Client: The target is an acylphosphatase from Leotiomyceta, and the binder is a nanobody.

Target sequence: MAKRIAFEVYGLVQGVCFRDFTQRRANSYGITGWCRNTAQGSVQGEAQGEEEPLGKLMKDISSGPSHARVDGVDKTDIELKEGETKFQVVR

Starting nanobody: QVQLVESGGGLVQSGDSLRLSCTASGRLSGLLSVGWYRQAPGKRRELVADIWSGGKITYADSVKGRFTISRDNTKDTVYLQMNSLKPEDTAVYYCNALGRKDLQVYWGKGTQVTVSS

In silico complex, binder last:
Amino acid sequence: MAKRIAFEVYGLVQGVCFRDFTQRRANSYGITGWCRNTAQGSVQGEAQGEEEPLGKLMKDISSGPSHARVDGVDKTDIELKEGETKFQVVR
Amino acid sequence: QVQLVESGGGLVQSGDSLRLSCTASGRLSGLLSVGWYRQAPGKRRELVADIWSGGKITYADSVKGRFTISRDNTKDTVYLQMNSLKPEDTAVYYCNALGRKDLQVYWGKGTQVTVSS
Repeated sequence: MAKRIAFEVYGLVQGVCFRDFTQRRANSYGITGWCRNTAQGSVQGEAQGEEEPLGKLMKDISSGPSHARVDGVDKTDIELKEGETKFQVVR
Repeated sequence: QVQLVESGGGLVQSGDSLRLSCTASGRLSGLLSVGWYRQAPGKRRELVADIWSGGKITYADSVKGRFTISRDNTKDTVYLQMNSLKPEDTAVYYCNALGRKDLQVYWGKGTQVTVSS
């Protein structure tokens, strides 16, 4: 049963390969979506997939890559989107 | 919302054993995963062990063969049995859970484990 979430990650999360980390983990779990840096210093995105893969991604982005410091993660359930084939870093 | 309460930390000597407990405010069946992280002074918080709802267990390489994670669904409690403790295991140990429906990550307040030589 696929779900789609919007997420936003706060902390020392830009300039630390956070988006690449998220993209690699999401694609390895078969999750589609996107992420980007915001002007406010956070990383935001959307992720769509099955419950357990999405849970794995949520745990990954709550820790972040080795140089990041994650202070918080916001998550909102959103409507499914059709036609996505991969997880991408976007501008 | 899930609350997680750790217990069982303390000061022990190298080679000793210690058992940590984490009790969840709801049913463990409402969680996709539950487990333990630790954070030593000056270090990043790292995964120690977790159990996923399908029964899969993961251990950090540094604790394999020494630590055992288990759960008791009737008490909604997860345990970390820590054997052959080393000074390097000194850290605050945090219970961690991932909600099945809400996909939220929950943390306990942590319990200190100190291993003297």

Where is the site?

Consultant: It covers the target's helix from E51 to S63, the following loop, and strand residues including K3 and K75. Numbering is sequential along each chain, without an antibody scheme. All structures and outcomes here are computed, and no affinity is measured. Each round is compared with the parent sequence, the best design so far.

Client: What does L103W do in the nanobody's CDR3?

Consultant: L103 rests against the target's K3, L54 and K75. With tryptophan, predicted affinity decreases sharply. The ring also reaches target E51, G55 and M58, but the binder's R100 loses its salt bridge to E51, suggesting that the bulk displaces neighbors.

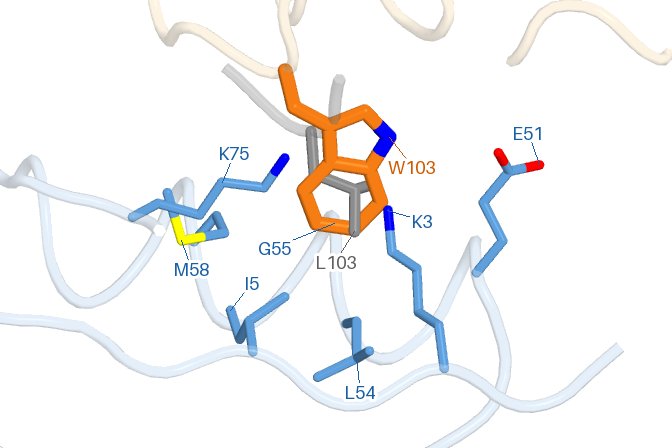
L103W, old side chain gray and new orange, with target residues including K3, L54 and K75 in blue. Each close-up shows one of several predicted models, with close polar atoms joined by dashes; some don't hold up in repeat predictions, and the text doesn't count them.

Client: And D50E in CDR2?

Consultant: D50 forms a salt bridge with target K59. Predicted affinity is essentially unchanged. Glutamate keeps the bridge, so either acid seems to fit, and D50 stays.

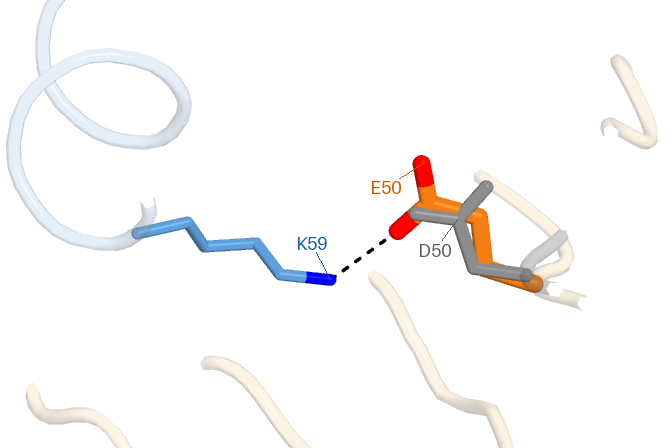
D50E beside target K59.

Client: What about N96S/R100K/L103M/V105T in CDR3?

Consultant: N96 grazes target K59, R100 pairs with E51, L103 lies against L54, and V105 meets M58, K59 and S62. The combination severely underperforms in silico. No reliable binding arrangement emerges, so no single mutation can be blamed.

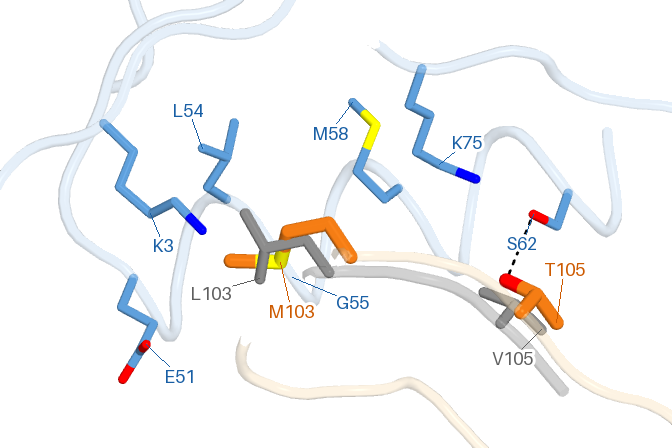
L103M and V105T near target L54, M58 and S62.

Client: How does L98I fare in CDR3?

Consultant: L98 lies against target G55 and K59. Isoleucine performs about equally in silico. It keeps both contacts, probably because it is similarly sized and nonpolar. Leucine stays.

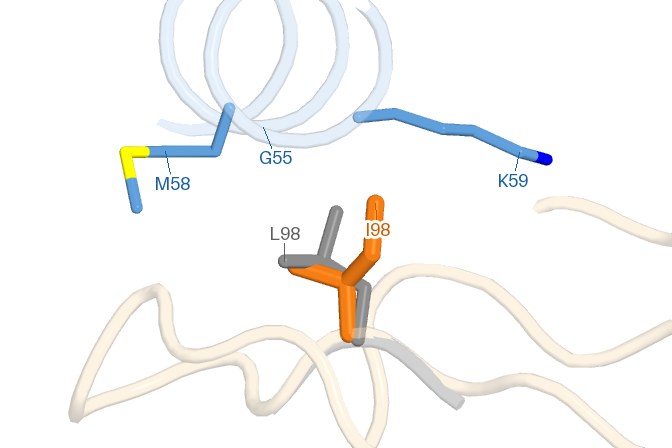
L98I with target G55, M58 and K59.

Client: What happens with D102T in the same loop?

Consultant: D102 hydrogen-bonds to target K75 through its backbone. Predicted affinity increases, and this becomes the parent sequence. Threonine keeps that bond, while the binder's K101 gains a backbone bond to target E51. A branched, neutral side chain may settle the loop better.

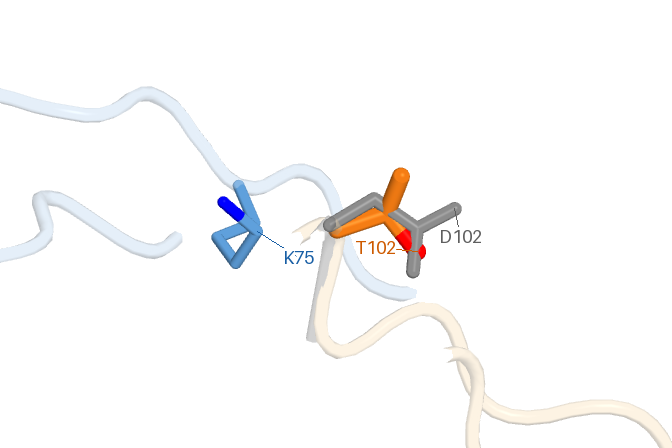
D102T beside target K75.

Client: And L98M?

Consultant: Leucine still contacts target G55 and K59. Methionine is predicted to destabilize the complex greatly. It touches the same residues, but the binder's framework residues Y37 and R44 lose packing against target K59 and S66, respectively. The local contacts don't explain so large a drop.

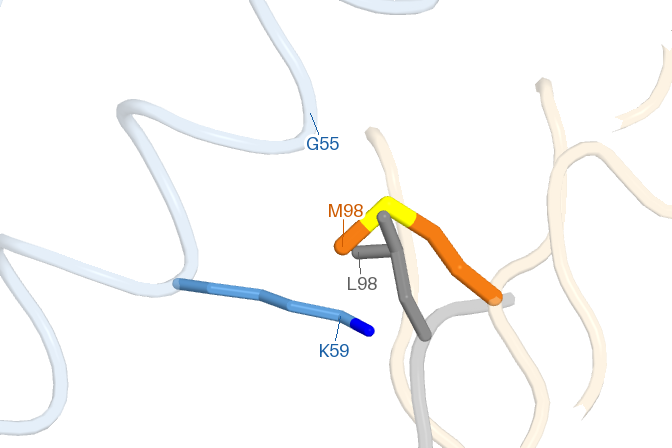
L98M with target G55 and K59.

Client: What does L103F do?

Consultant: L103 now touches target L54 and K75. Predicted affinity decreases steeply. Phenylalanine adds target G55 and M58, yet the binder's K101 loses its backbone bond to K3. Again, a ring may distort the loop's fit.

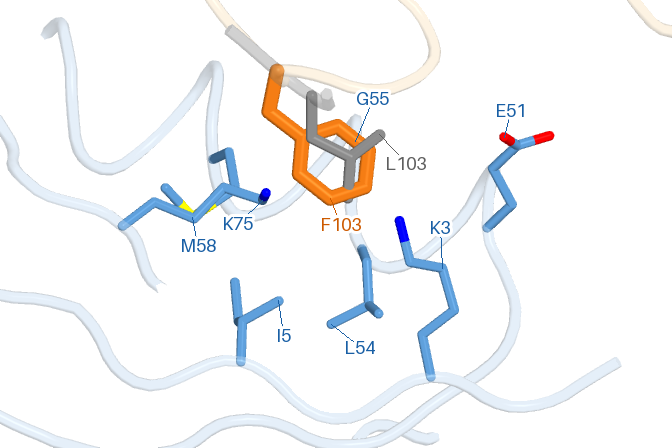
L103F among target L54, G55, M58 and K75.

Client: How about K101E/T102G/L103H?

Consultant: The backbones of K101 and T102 bond to target K3, E51 and K75, with L103 against L54 and K75. This variant underperforms in silico by a wide margin. Histidine reaches target I5 and bonds to the E51 backbone, but E101 and G102 make little contact. Losing the backbone anchors may be the cost.

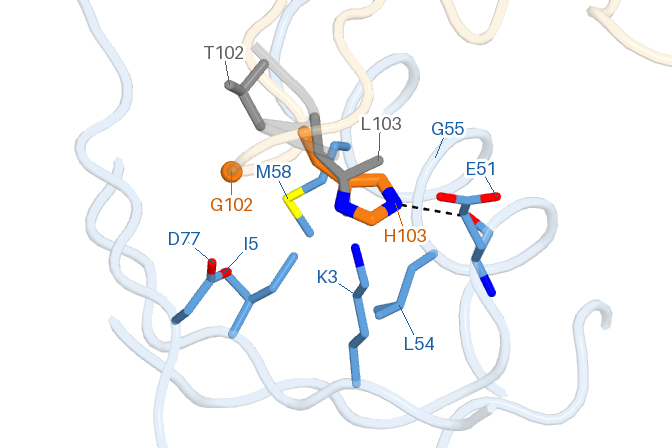
L103H and T102G near target E51, L54 and D77.

Client: What about G54S/K56S/L98M/R100S, across CDR2 and CDR3?

Consultant: Binder G54 has no lasting contact, and binder K56 sits near the target's own K56. L98 meets target G55 and K59, while R100 only brushes E51. The set outperforms the parent sequence in silico and replaces it. S54 hydrogen-bonds to target E52, S56 bonds to target K56, and M98 and S100 keep their predecessors' contacts. New bonds and relieved repulsion plausibly help, though none is isolated. L98M, costly alone, is carried along.

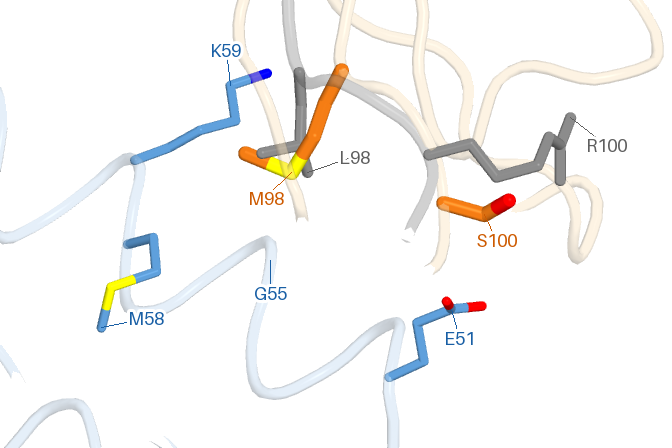
L98M and R100S with target E51, G55 and K59.

Client: And D50E/W52S/K101N/L103Q?

Consultant: D50 pairs with target K59, and W52 in CDR2 covers E52, G55, K56 and K59. K101 bonds to target K3 and E51, and L103 meets L54 and G55. Predicted affinity decreases drastically, with no dependable placement. D50E was tolerated earlier, so suspicion falls on the others, perhaps their lost nonpolar surface.

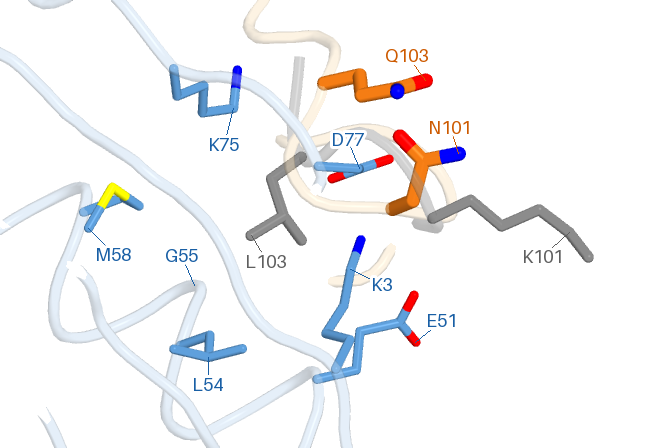
L103Q and K101N, overlaid on the earlier design's pose, near target K3, E51 and L54.

Client: What comes of D50Q/S56T/S100P/K101M?

Consultant: D50 and S56 engage target K59 and K56, respectively; S100 grazes E51, and K101 bonds to K3 and E51. These mutations are predicted to destabilize the complex severely. The binding arrangement becomes uncertain. Neutralizing D50 or stiffening CDR3 with proline could contribute.

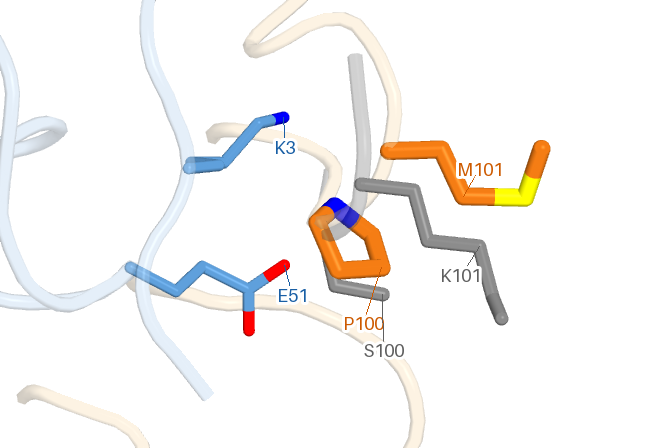
K101M and S100P, overlaid on the earlier design's pose, near target K3 and E51.

Client: How does W52Y fare?

Consultant: W52 spans target E52, G55, K56 and K59. Tyrosine strongly underperforms in silico. It retains only E52 and K56, suggesting that tryptophan's broad face is needed to cover the helix.

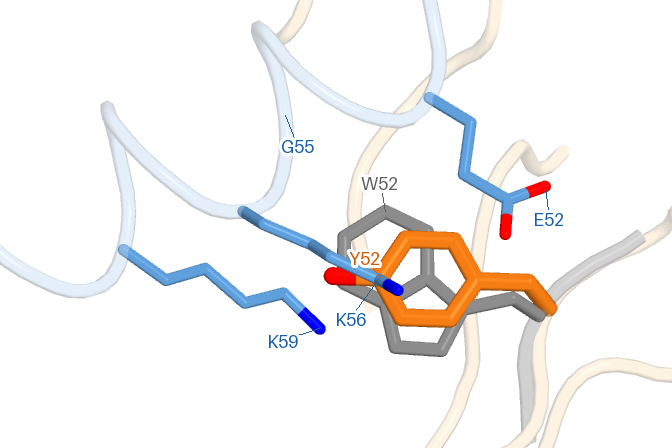
W52Y against target E52, G55, K56 and K59.

Client: And L103Y?

Consultant: L103 touches target L54 and G55 and has a backbone bond to K75. Predicted affinity decreases, though less steeply than with the other aromatics. Tyrosine reaches target I5 and M58 and bonds to the E51 backbone, but binder T102 loses its bond to K75. Extra contact apparently doesn't repay disturbing the loop.

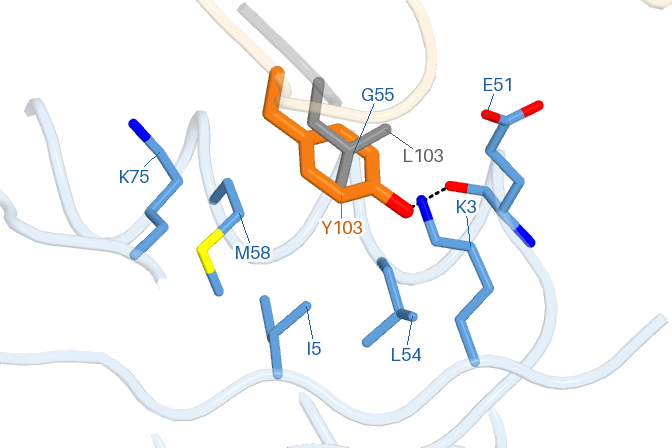
L103Y among target I5, E51, L54 and M58.

Client: What does S100K do?

Consultant: S100 only skims target E51. Predicted affinity holds about steady. Lysine leans on E51 without forming a salt bridge, which may be why it adds nothing. Serine stays.

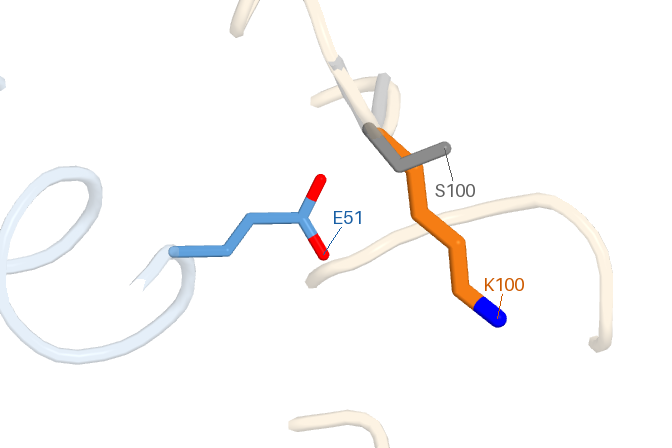
S100K beside target E51.

Client: What about S33E in CDR1?

Consultant: S33 has only slight contact with target K59. Glutamate underperforms in silico, even though it forms a salt bridge there. Binder D50 already pairs with that lysine, so a second acid may crowd in like charge.

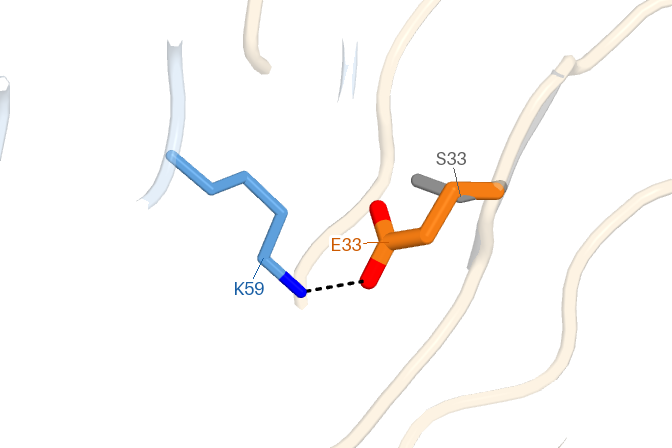
S33E beside target K59.

Client: And S100R/K101R/V105M?

Consultant: S100 brushes target E51, K101 bonds to K3 and E51, and V105 now lacks a lasting contact. The trio is predicted to stabilize the complex and becomes the parent sequence. R100 forms a salt bridge with target E51, R101 keeps the backbone bonds, and M105 reaches K59. Binder S53 also gains a bond to target E52. Charge pairing and added packing may both help.

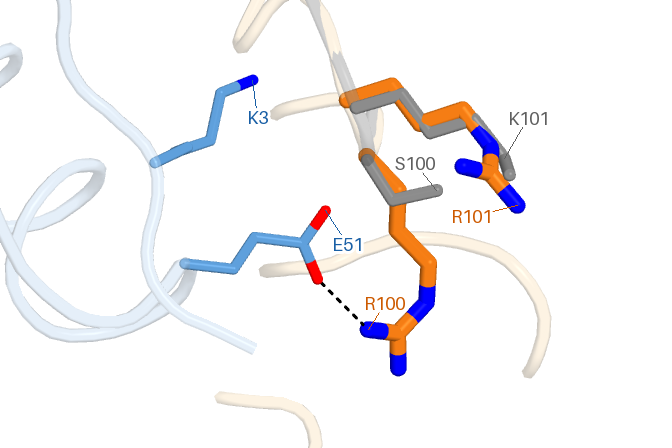
K101R and S100R with target K3 and E51.

Client: How does W52K do?

Consultant: W52 still covers target E52, G55, K56 and K59. Predicted affinity decreases markedly. Like tyrosine, lysine loses G55 and K59, again pointing to insufficient coverage. Its charge may also suit the nearby lysines poorly.

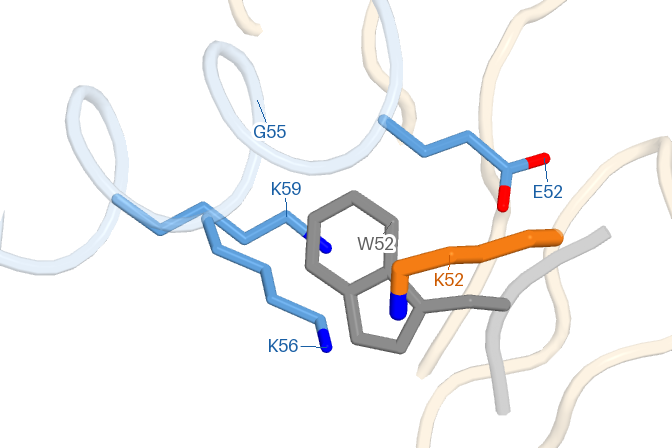
W52K against target E52, G55, K56 and K59.

Client: What happens with L103G?

Consultant: L103 nestles against target L54 and G55. Glycine is predicted to destabilize the complex. It gains a backbone bond to target K75 but gives up the packing, and binder R101 loses its bonds to K3 and E51. Leucine seems to brace the loop without crowding it.

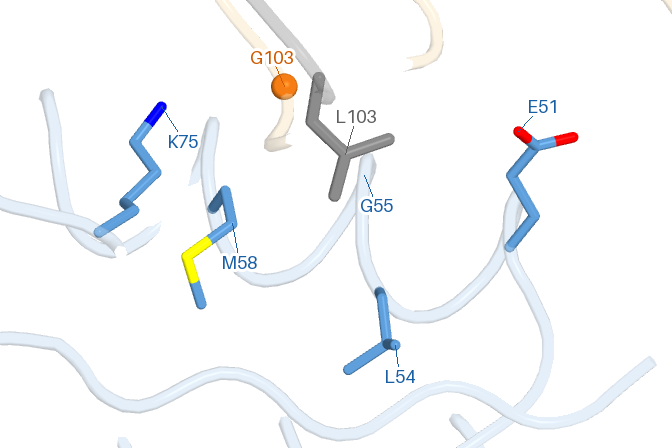
L103G near target L54, G55 and K75.

Client: And S54R/R100E/T102E/L103P?

Consultant: S54 bonds to target E52, R100 pairs with E51, T102 bonds to K75, and L103 meets L54 and G55. The variant underperforms heavily in silico, and no credible pose remains. An acid facing E51 and a proline in the loop are plausible causes, though neither is isolated.

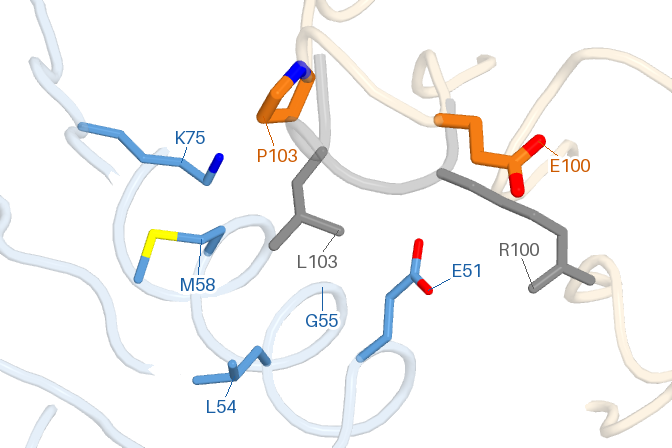
L103P and R100E near target E51, L54 and K75.

Client: Which design comes out best?

Consultant: The one carrying G54S/K56S/L98M/K101R/D102T/V105M, with R100 restored. It far outperforms the starting nanobody in silico, and its modelled interface is confident.

Final sequence: QVQLVESGGGLVQSGDSLRLSCTASGRLSGLLSVGWYRQAPGKRRELVADIWSSGSITYADSVKGRFTISRDNTKDTVYLQMNSLKPEDTAVYYCNAMGRRTLQMYWGKGTQVTVSS

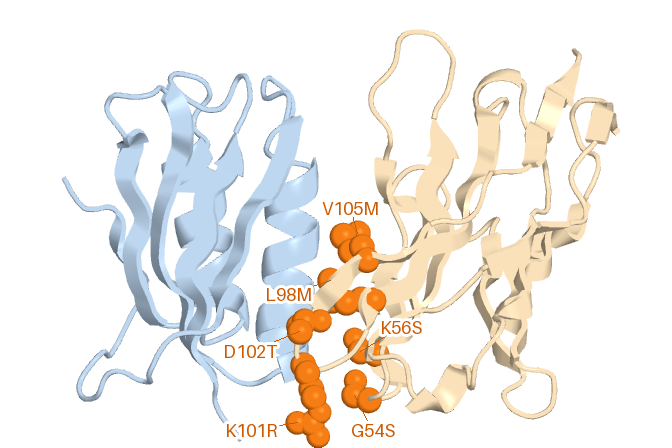
The final complex, target pale blue and binder pale orange, with side chains that differ from the start as orange spheres.

Client: What does this target want from a binder?

Consultant: The predictions favor tryptophan at binder position 52 to cover the helix, leucine at 103 against target L54 and G55, and an acid at 50 for target K59. They favor threonine over aspartate at 102, with CDR3 backbone bonds to target K3, E51 and K75. In the framework, binder Y37 meets target K59, and R44 bonds to the backbone from S63 to S66.

Serines at binder 54 and 56, arginines at 100 and 101, and methionines at 98 and 105 are supported only in combination. The predictions argue against aromatics or glycine at 103, tyrosine or lysine at 52, and glutamate at 33, even where these add contacts.